User: The target is S-adenosylmethionine decarboxylase proenzyme from a Bdellovibrionales bacterium.

Target sequence: MNLDPDMSPESEEFEHLLGLHTIVEYIGAEREVIAHASALEPILLEAVRVCGATYIDHRVNQFVPYGASGVVLIAESHISFHSWPEHCYMAMDLFTCNLSMDASGAVQYVADRIGAERFESRVLKRGF

Starting nanobody, numbered sequentially: EVQLVESGGGLVQAGGSLRLSCVASGITISGYVMAWYRQPPGNERDWVATITKSGTTYADSVKGRFTVSRDNAKNTLYLQMNSLEPEDTATYYCWDLNAQIWGQGTLVTVSS

Folding the sequences together gives this model.
């Protein structure tokens, strides 16, 4: 599918704005940290506390030979992640139906804990 | 009403041991995600350890010295602290992620 290049964040006006979806690229992360689900689990659970979300449940998965993915269910929707230690990179997304929630602190907290050299984030408005 | 009450803090010499307790009331903590944090004097609150259904995890600075455990019959979370160092001096807090509550904290002072 060939997307129209004129689509910009300002064209995302919605009659019903229902959610904010923060998409994050963590770059230059510490390989030893992002290689293991056991190291990432407490970091993502702490991110829930940092953004003030309401924890429900979570599941993390350890890949062979290394790398991890997981999801934290929150009442406001979810946080999910997938790491590529071989690229020192982790993808994360945080979806919230609480339009007052500030994801920026949690995004920064995760960056600090995984030792990312930098991150790039975008906020996508969800609705119709 | 839900409460977490920490106890067991105090003054201890370097190299010593201390066990902290976090007693929960108003909830049953079996299977809950709970954590210990600490706030050194004049600093931010730092993560120490987390317990989930699947196990425990620790900050690098405390691995091998601290152990988290949970006694479901007593509805109590513990932090066993061994080989204490002056850098471990802090107010220690219990956090229940499921209930989103903190305890009041218990002060640990490690003297050299």
């Amino acid at each position: 599918m060939n997307l129209d290049p004129d689509m910009s964040p300002e064209s995302e006006e919605f009659e019903h704005l229902l959610g904010l979806h923060t998409i994050v690229e963590y770059i230059g992360a510490e390989r030893e940290v992002i290689a293991h689900a056991s190291a990432l689990e407490p970091i993502l659970l702490e991110a829930v506390r940092v953004c003030g979300a309401t924890y429900i449940d979570h599941r993390v998965n350890q890949f062979v030979p290394y790398g991890a993915s997981g999801v934290v269910l929150i009442a406001e929707s979810h946080i999910s992640f997938h790491s590529w230690p071989e690229h020192c990179y982790m993808a994360m997304d945080l979806f919230t139906c609480n339009l007052s929630m500030d994801a920026s602190g949690a995004v920064q907290y995760v960056a600090d804990r995984i030792g990312a050299e930098r991150f790039e984030s975008r906020v996508l408005k969800r609705g119709f | 009403e839900v409460q977490l009450v920490e106890s067991g803090g105090g003054l201890v010499q370097a190299g010593g041991s201390l066990r902290l307790s976090c007693v929960a009331s108003g909830i049953t903590i079996s299977g809950y995600v709970m954590a210990w944090y600490r706030q050194p004097p004049g600093n931010e609150r730092d993560w120490v350890a987390t317990i989930t259904k699947s196990g425990t995890t620790y900050a690098d600075s405390v691995k091998g010295r601290f152990t988290v455990s949970r006694d479901n019959a007593k509805n109590t979370l513990y932090l066993q602290m061994n080989s204490l160092e002056p850098e471990d001096t802090a107010t220690y807090y219990c956090w229940d992620l499921n209930a989103q509550i903190w305890g009041q904290g218990t002060l640990v002072t490690v003297s050299s």

All structures and binding changes here are computed predictions, not experimental observations.

What happens with V33→G and L97→I in the nanobody?

Advisor: Predicted affinity decreases sharply. Originally, V33 in CDR1 rests on target Y55, and L97 in CDR3 lies against target L45, V48, R49 and Y55. The variant has no reliable placement, so its contacts are unknown. Removing one side chain and reshaping the other may both weaken the fit around Y55.

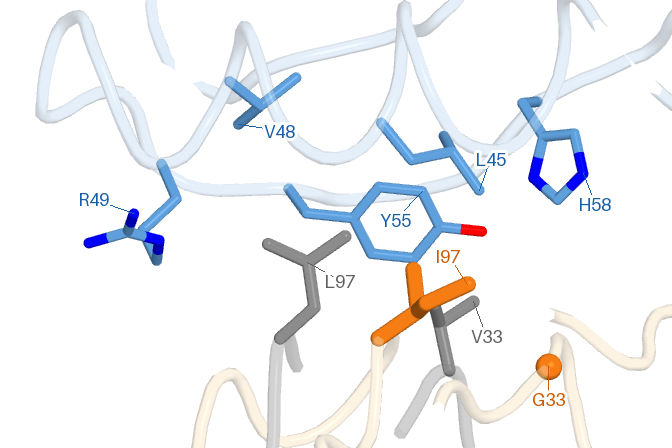
Binder L97→I and V33→G near target L45, V48, R49 and Y55, with old side chains gray, new ones orange and target residues blue. Here and below, any dashes link polar atoms that lie close in one sampled model; the text goes by what most predictions agree on, which may be fewer bonds.

User: What about L97→Y with Q100→Y?

Advisor: This brings a large decrease in predicted affinity, and the binding position becomes uncertain. Tyrosine may crowd the leucine's site, or the change in CDR3 at 100 may disrupt glutamine's hydrogen bond to the backbone of target A53.

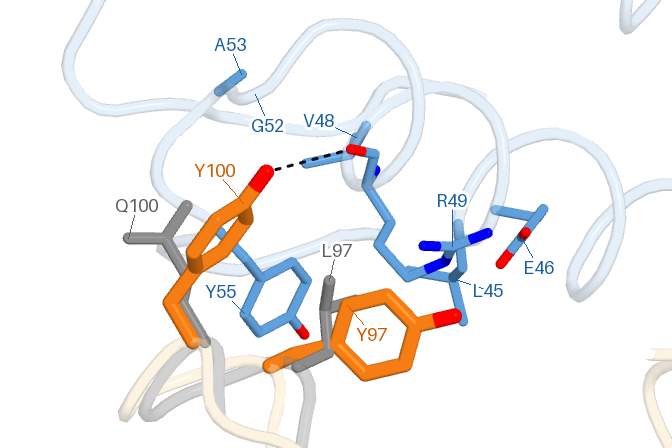
Binder L97→Y and Q100→Y near target L45, V48, A53 and Y55.

User: And Y32→E with Q100→N?

Advisor: Predicted affinity decreases steeply, with no dependable arrangement of the complex. Asparagine may be too short to reach target A53. Binder Y32 has no consistent target contact but could support CDR1, so either change may be responsible.

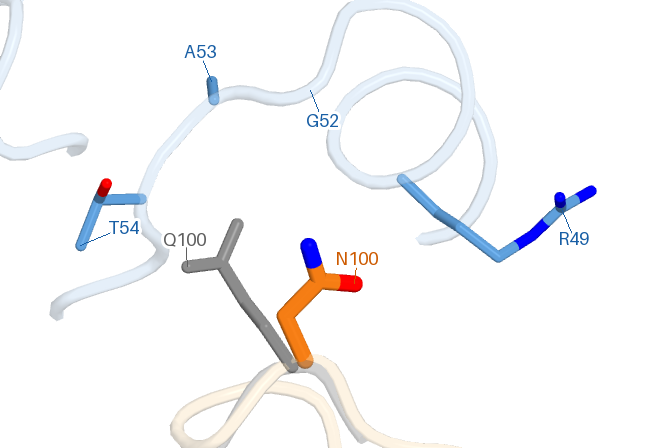
Binder Q100→N, overlaid on the earlier design's pose, near target G52, A53 and T54.

User: How does T50→F with L97→M fare?

Advisor: Predicted affinity increases, and this variant becomes the current lead. In CDR2, T50 only grazes target P42 and L45, whereas phenylalanine packs against both and E46, plausibly filling a gap along that helix. M97 keeps target L45 and Y55 but loses V48 and R49, and binder K53 gains a salt bridge to target D57. This variant alone cannot apportion the credit.

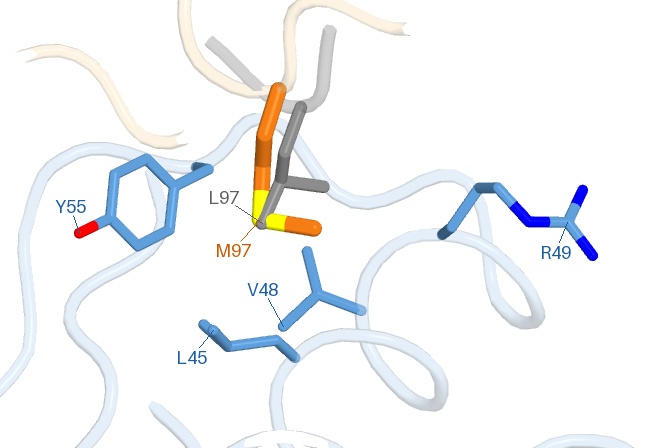
Binder L97→M near target L45, V48, R49 and Y55.

User: What does T52→I do to the current lead?

Advisor: It greatly decreases predicted affinity. T52 in CDR2 sits against target H58, while the isoleucine variant cannot be placed with confidence. The extra bulk or the missing hydroxyl may be the problem.

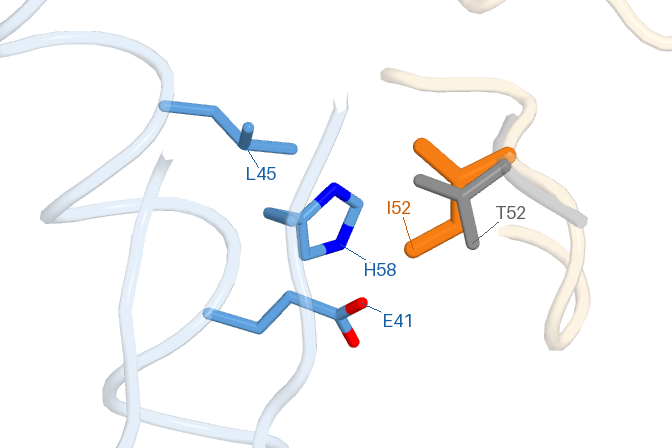
Binder T52→I near target E41, L45 and H58.

User: And the same substitution further along CDR2, T57→I?

Advisor: Predicted affinity increases substantially, making this the current lead. Threonine touches target P42, while isoleucine reaches both P42 and E41, probably covering more of the helix with nonpolar surface. Framework W47 also gains packing against target E46, although binder D46 now approaches that same negative charge.

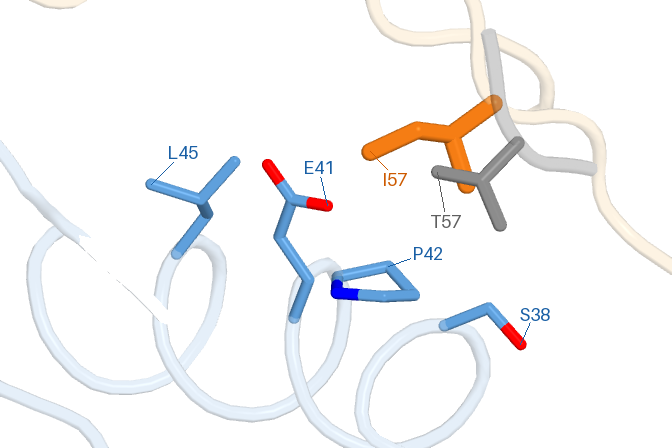
Binder T57→I near target E41, P42 and L45.

User: What if position 50 reverts, with F50→T?

Advisor: Predicted affinity decreases heavily. Contact with target P42 and L45 shrinks to a brush with L45. Binder Y37 and W47 also lose packing against target R49 and E46, respectively. This single change shows that F50 matters in the current lead.

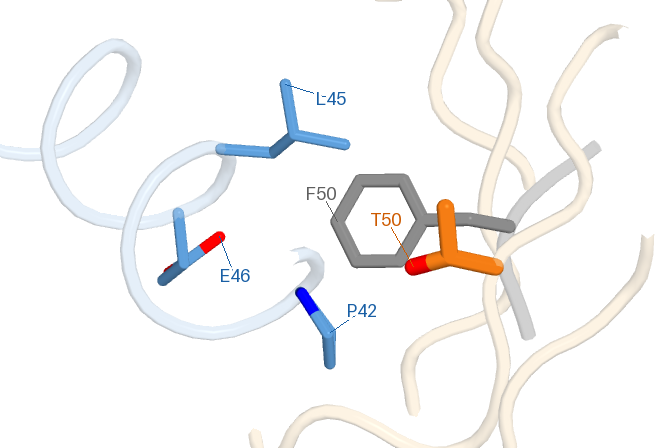
Binder F50→T near target P42, L45 and E46.

User: How about F50→V?

Advisor: The decrease in predicted affinity is again large. Valine hardly reaches target P42 and L45, suggesting that a nonpolar side chain also needs enough size here.

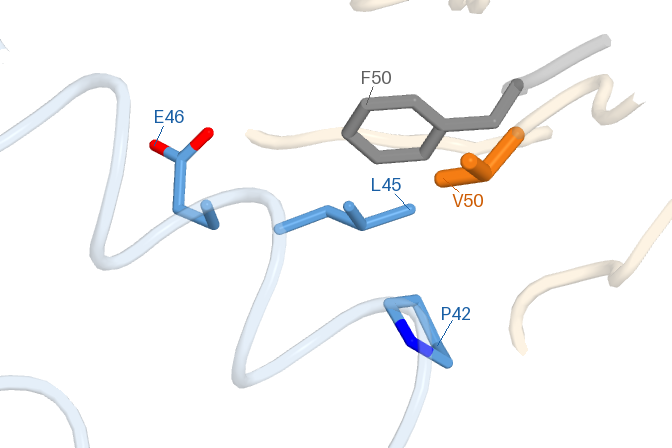
Binder F50→V near target P42, L45 and E46.

User: And F50→L with N98→R?

Advisor: Predicted affinity decreases markedly, and no trustworthy binding position emerges. Leucine may cover target P42 and L45 less well than the ring, while a long, charged arginine may not fit where N98 in CDR3 meets target Y55. Their effects cannot be separated.

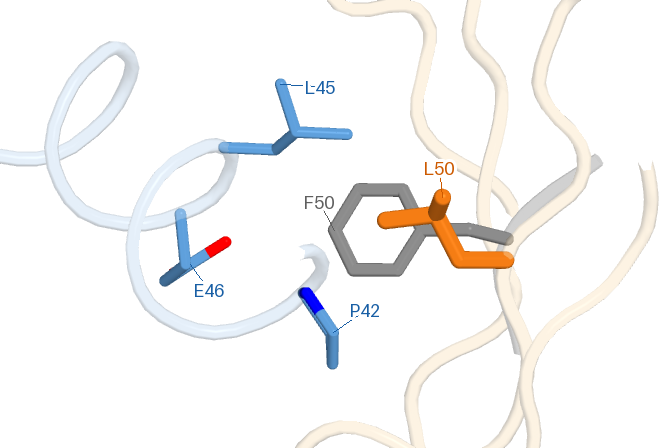
Binder F50→L near target P42, L45 and E46.

User: What comes of S54→Y?

Advisor: Predicted affinity is essentially unchanged, so the current lead stays. Serine in CDR2 just skims target E41. Tyrosine hydrogen-bonds to target D57 and the H58 backbone, and lies against H58 and R59. However, binder N98 loses target Y55, and Q100 loses its bond to the target G52 backbone, so gains and losses may cancel.

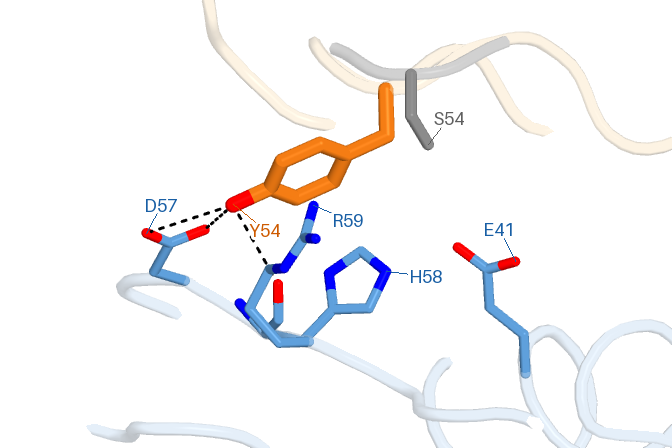
Binder S54→Y near target E41, D57, H58 and R59.

User: What about F50→Y with M97→F?

Advisor: A large decrease in predicted affinity follows. Y50 retains target P42 and L45 and adds a hydrogen bond to E46. F97 touches target L45, V48 and Y55, as M97 does in the current lead. These contacts do not explain the result, though bulkier residues may displace their neighbors: binder W47 loses target E46, and N98 loses target Y55.

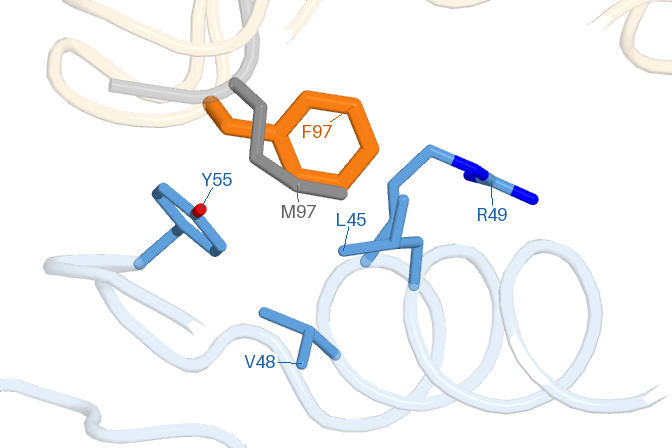
Binder M97→F near target L45, V48, R49 and Y55.

User: And M97→D alone?

Advisor: Predicted affinity decreases strongly. Aspartate trades methionine's packing against target L45, V48 and Y55 for a hydrogen bond to the Y55 backbone. Binder T52 and N98 also lose their contacts. A short, charged side chain seems poorly suited to this largely nonpolar patch.

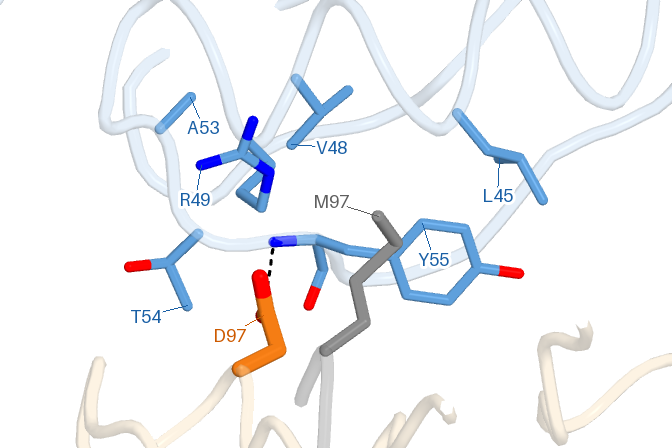
Binder M97→D near target L45, V48 and Y55.

User: How does T52→G fare?

Advisor: It sharply decreases predicted affinity and leaves the placement unresolved. Glycine has no side chain to offer target H58 and may loosen CDR2. Since isoleucine also fares badly, threonine's particular size or hydroxyl probably matters.

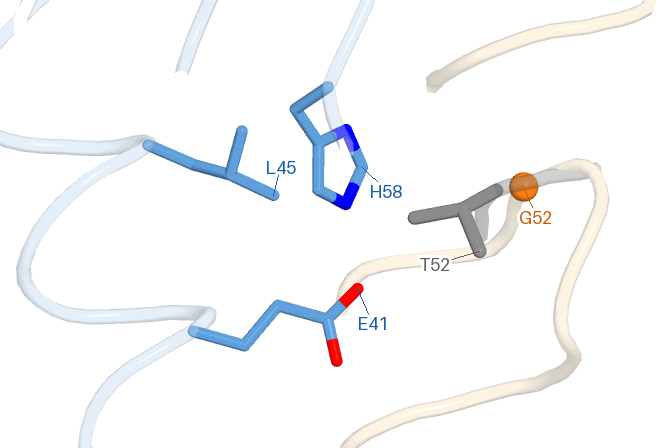
Binder T52→G near target E41, L45 and H58.

User: What about K53→H with S54→R?

Advisor: Predicted affinity decreases. H53 hydrogen-bonds to target D57, which lysine only grazes in the current lead. But R54 swaps serine's faint contact with target E41 for a position near target R59, where the positive charges may repel. Binder N98 and Q100 also lose packing against target Y55 and T54.

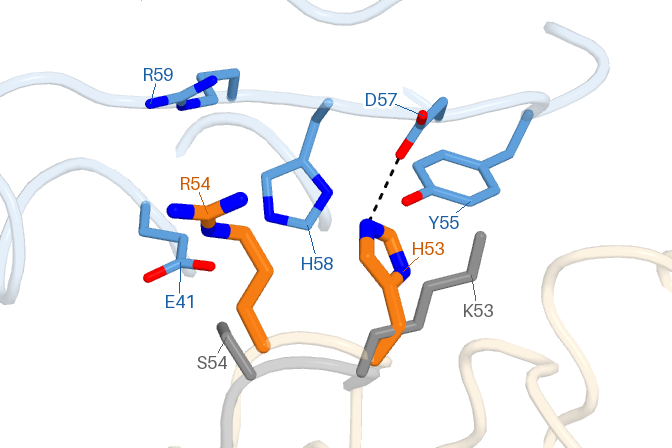
Binder S54→R and K53→H near target E41, D57 and R59.

User: And F50→I with N98→Y?

Advisor: The result is a steep decrease in predicted affinity. I50 keeps target P42 but loses L45. Y98 retains target Y55 and adds packing and a backbone hydrogen bond with I56, while binder Q100 loses its bond to target G52 and its packing against T54. The losses apparently outweigh the gains, but neither change is isolated.

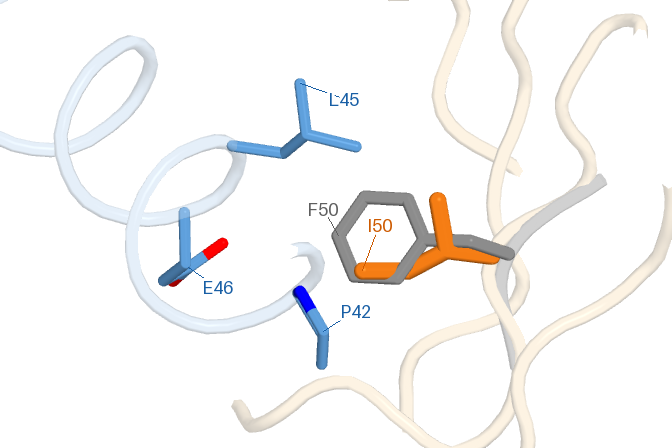
Binder F50→I near target P42, L45 and E46.

User: What happens with F50→Y and M97→T?

Advisor: Predicted affinity decreases by a wide margin. Y50 hydrogen-bonds to target E46 and keeps L45 but loses P42. T97 touches only target Y55, probably being too short for L45 and V48. Binder W47 and N98 lose target E46 and Y55, as in the other Y50 variant, though tyrosine's own effect remains unknown.

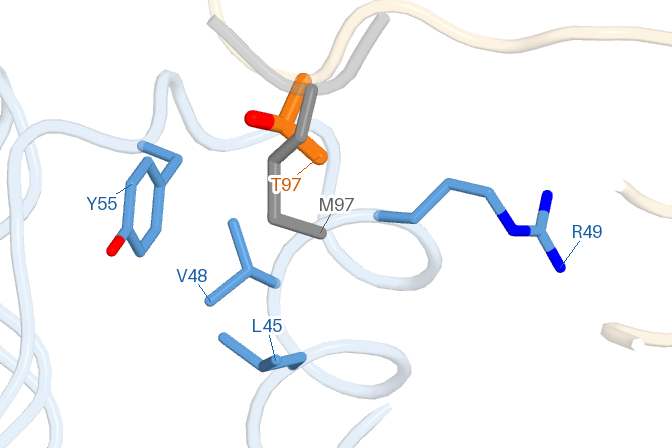
Binder M97→T near target L45, V48, R49 and Y55.

User: Which design is best overall?

Advisor: The one carrying T50→F, L97→M and T57→I, with a confidently modelled interface and much higher predicted affinity than the start.

Final sequence: EVQLVESGGGLVQAGGSLRLSCVASGITISGYVMAWYRQPPGNERDWVAFITKSGTIYADSVKGRFTVSRDNAKNTLYLQMNSLEPEDTATYYCWDMNAQIWGQGTLVTVSS

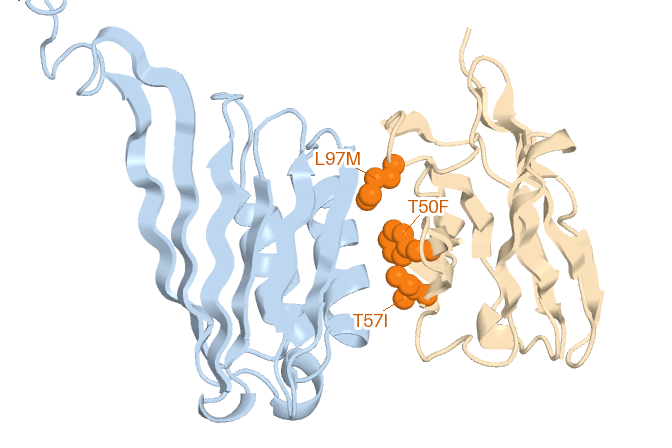
The final complex, with the target pale blue, the binder pale orange and the changed side chains as orange spheres.

User: What does this target want from a binder?

Advisor: The predictions favor nonpolar coverage of the target helix around P42 and L45: phenylalanine at binder position 50, isoleucine at 57, and a flexible hydrophobic residue at 97 that also reaches target V48 and Y55. Methionine serves there, although its advantage over leucine is not isolated. They also favor threonine at binder 52, against target H58.

The remaining interface is retained rather than tested residue by residue. Binder V33 and N98 meet target Y55, Q100 hydrogen-bonds to the target's G52–T54 loop, and aromatic Y37, W47, W95 and W102 together cover target P42, E46 and R49.

The predictions argue against small residues at binder 50, aspartate at 97, glycine or isoleucine at 52 and, less certainly, positive charge near target R59. New hydrogen bonds bring no predicted gain in these variants when existing packing is lost.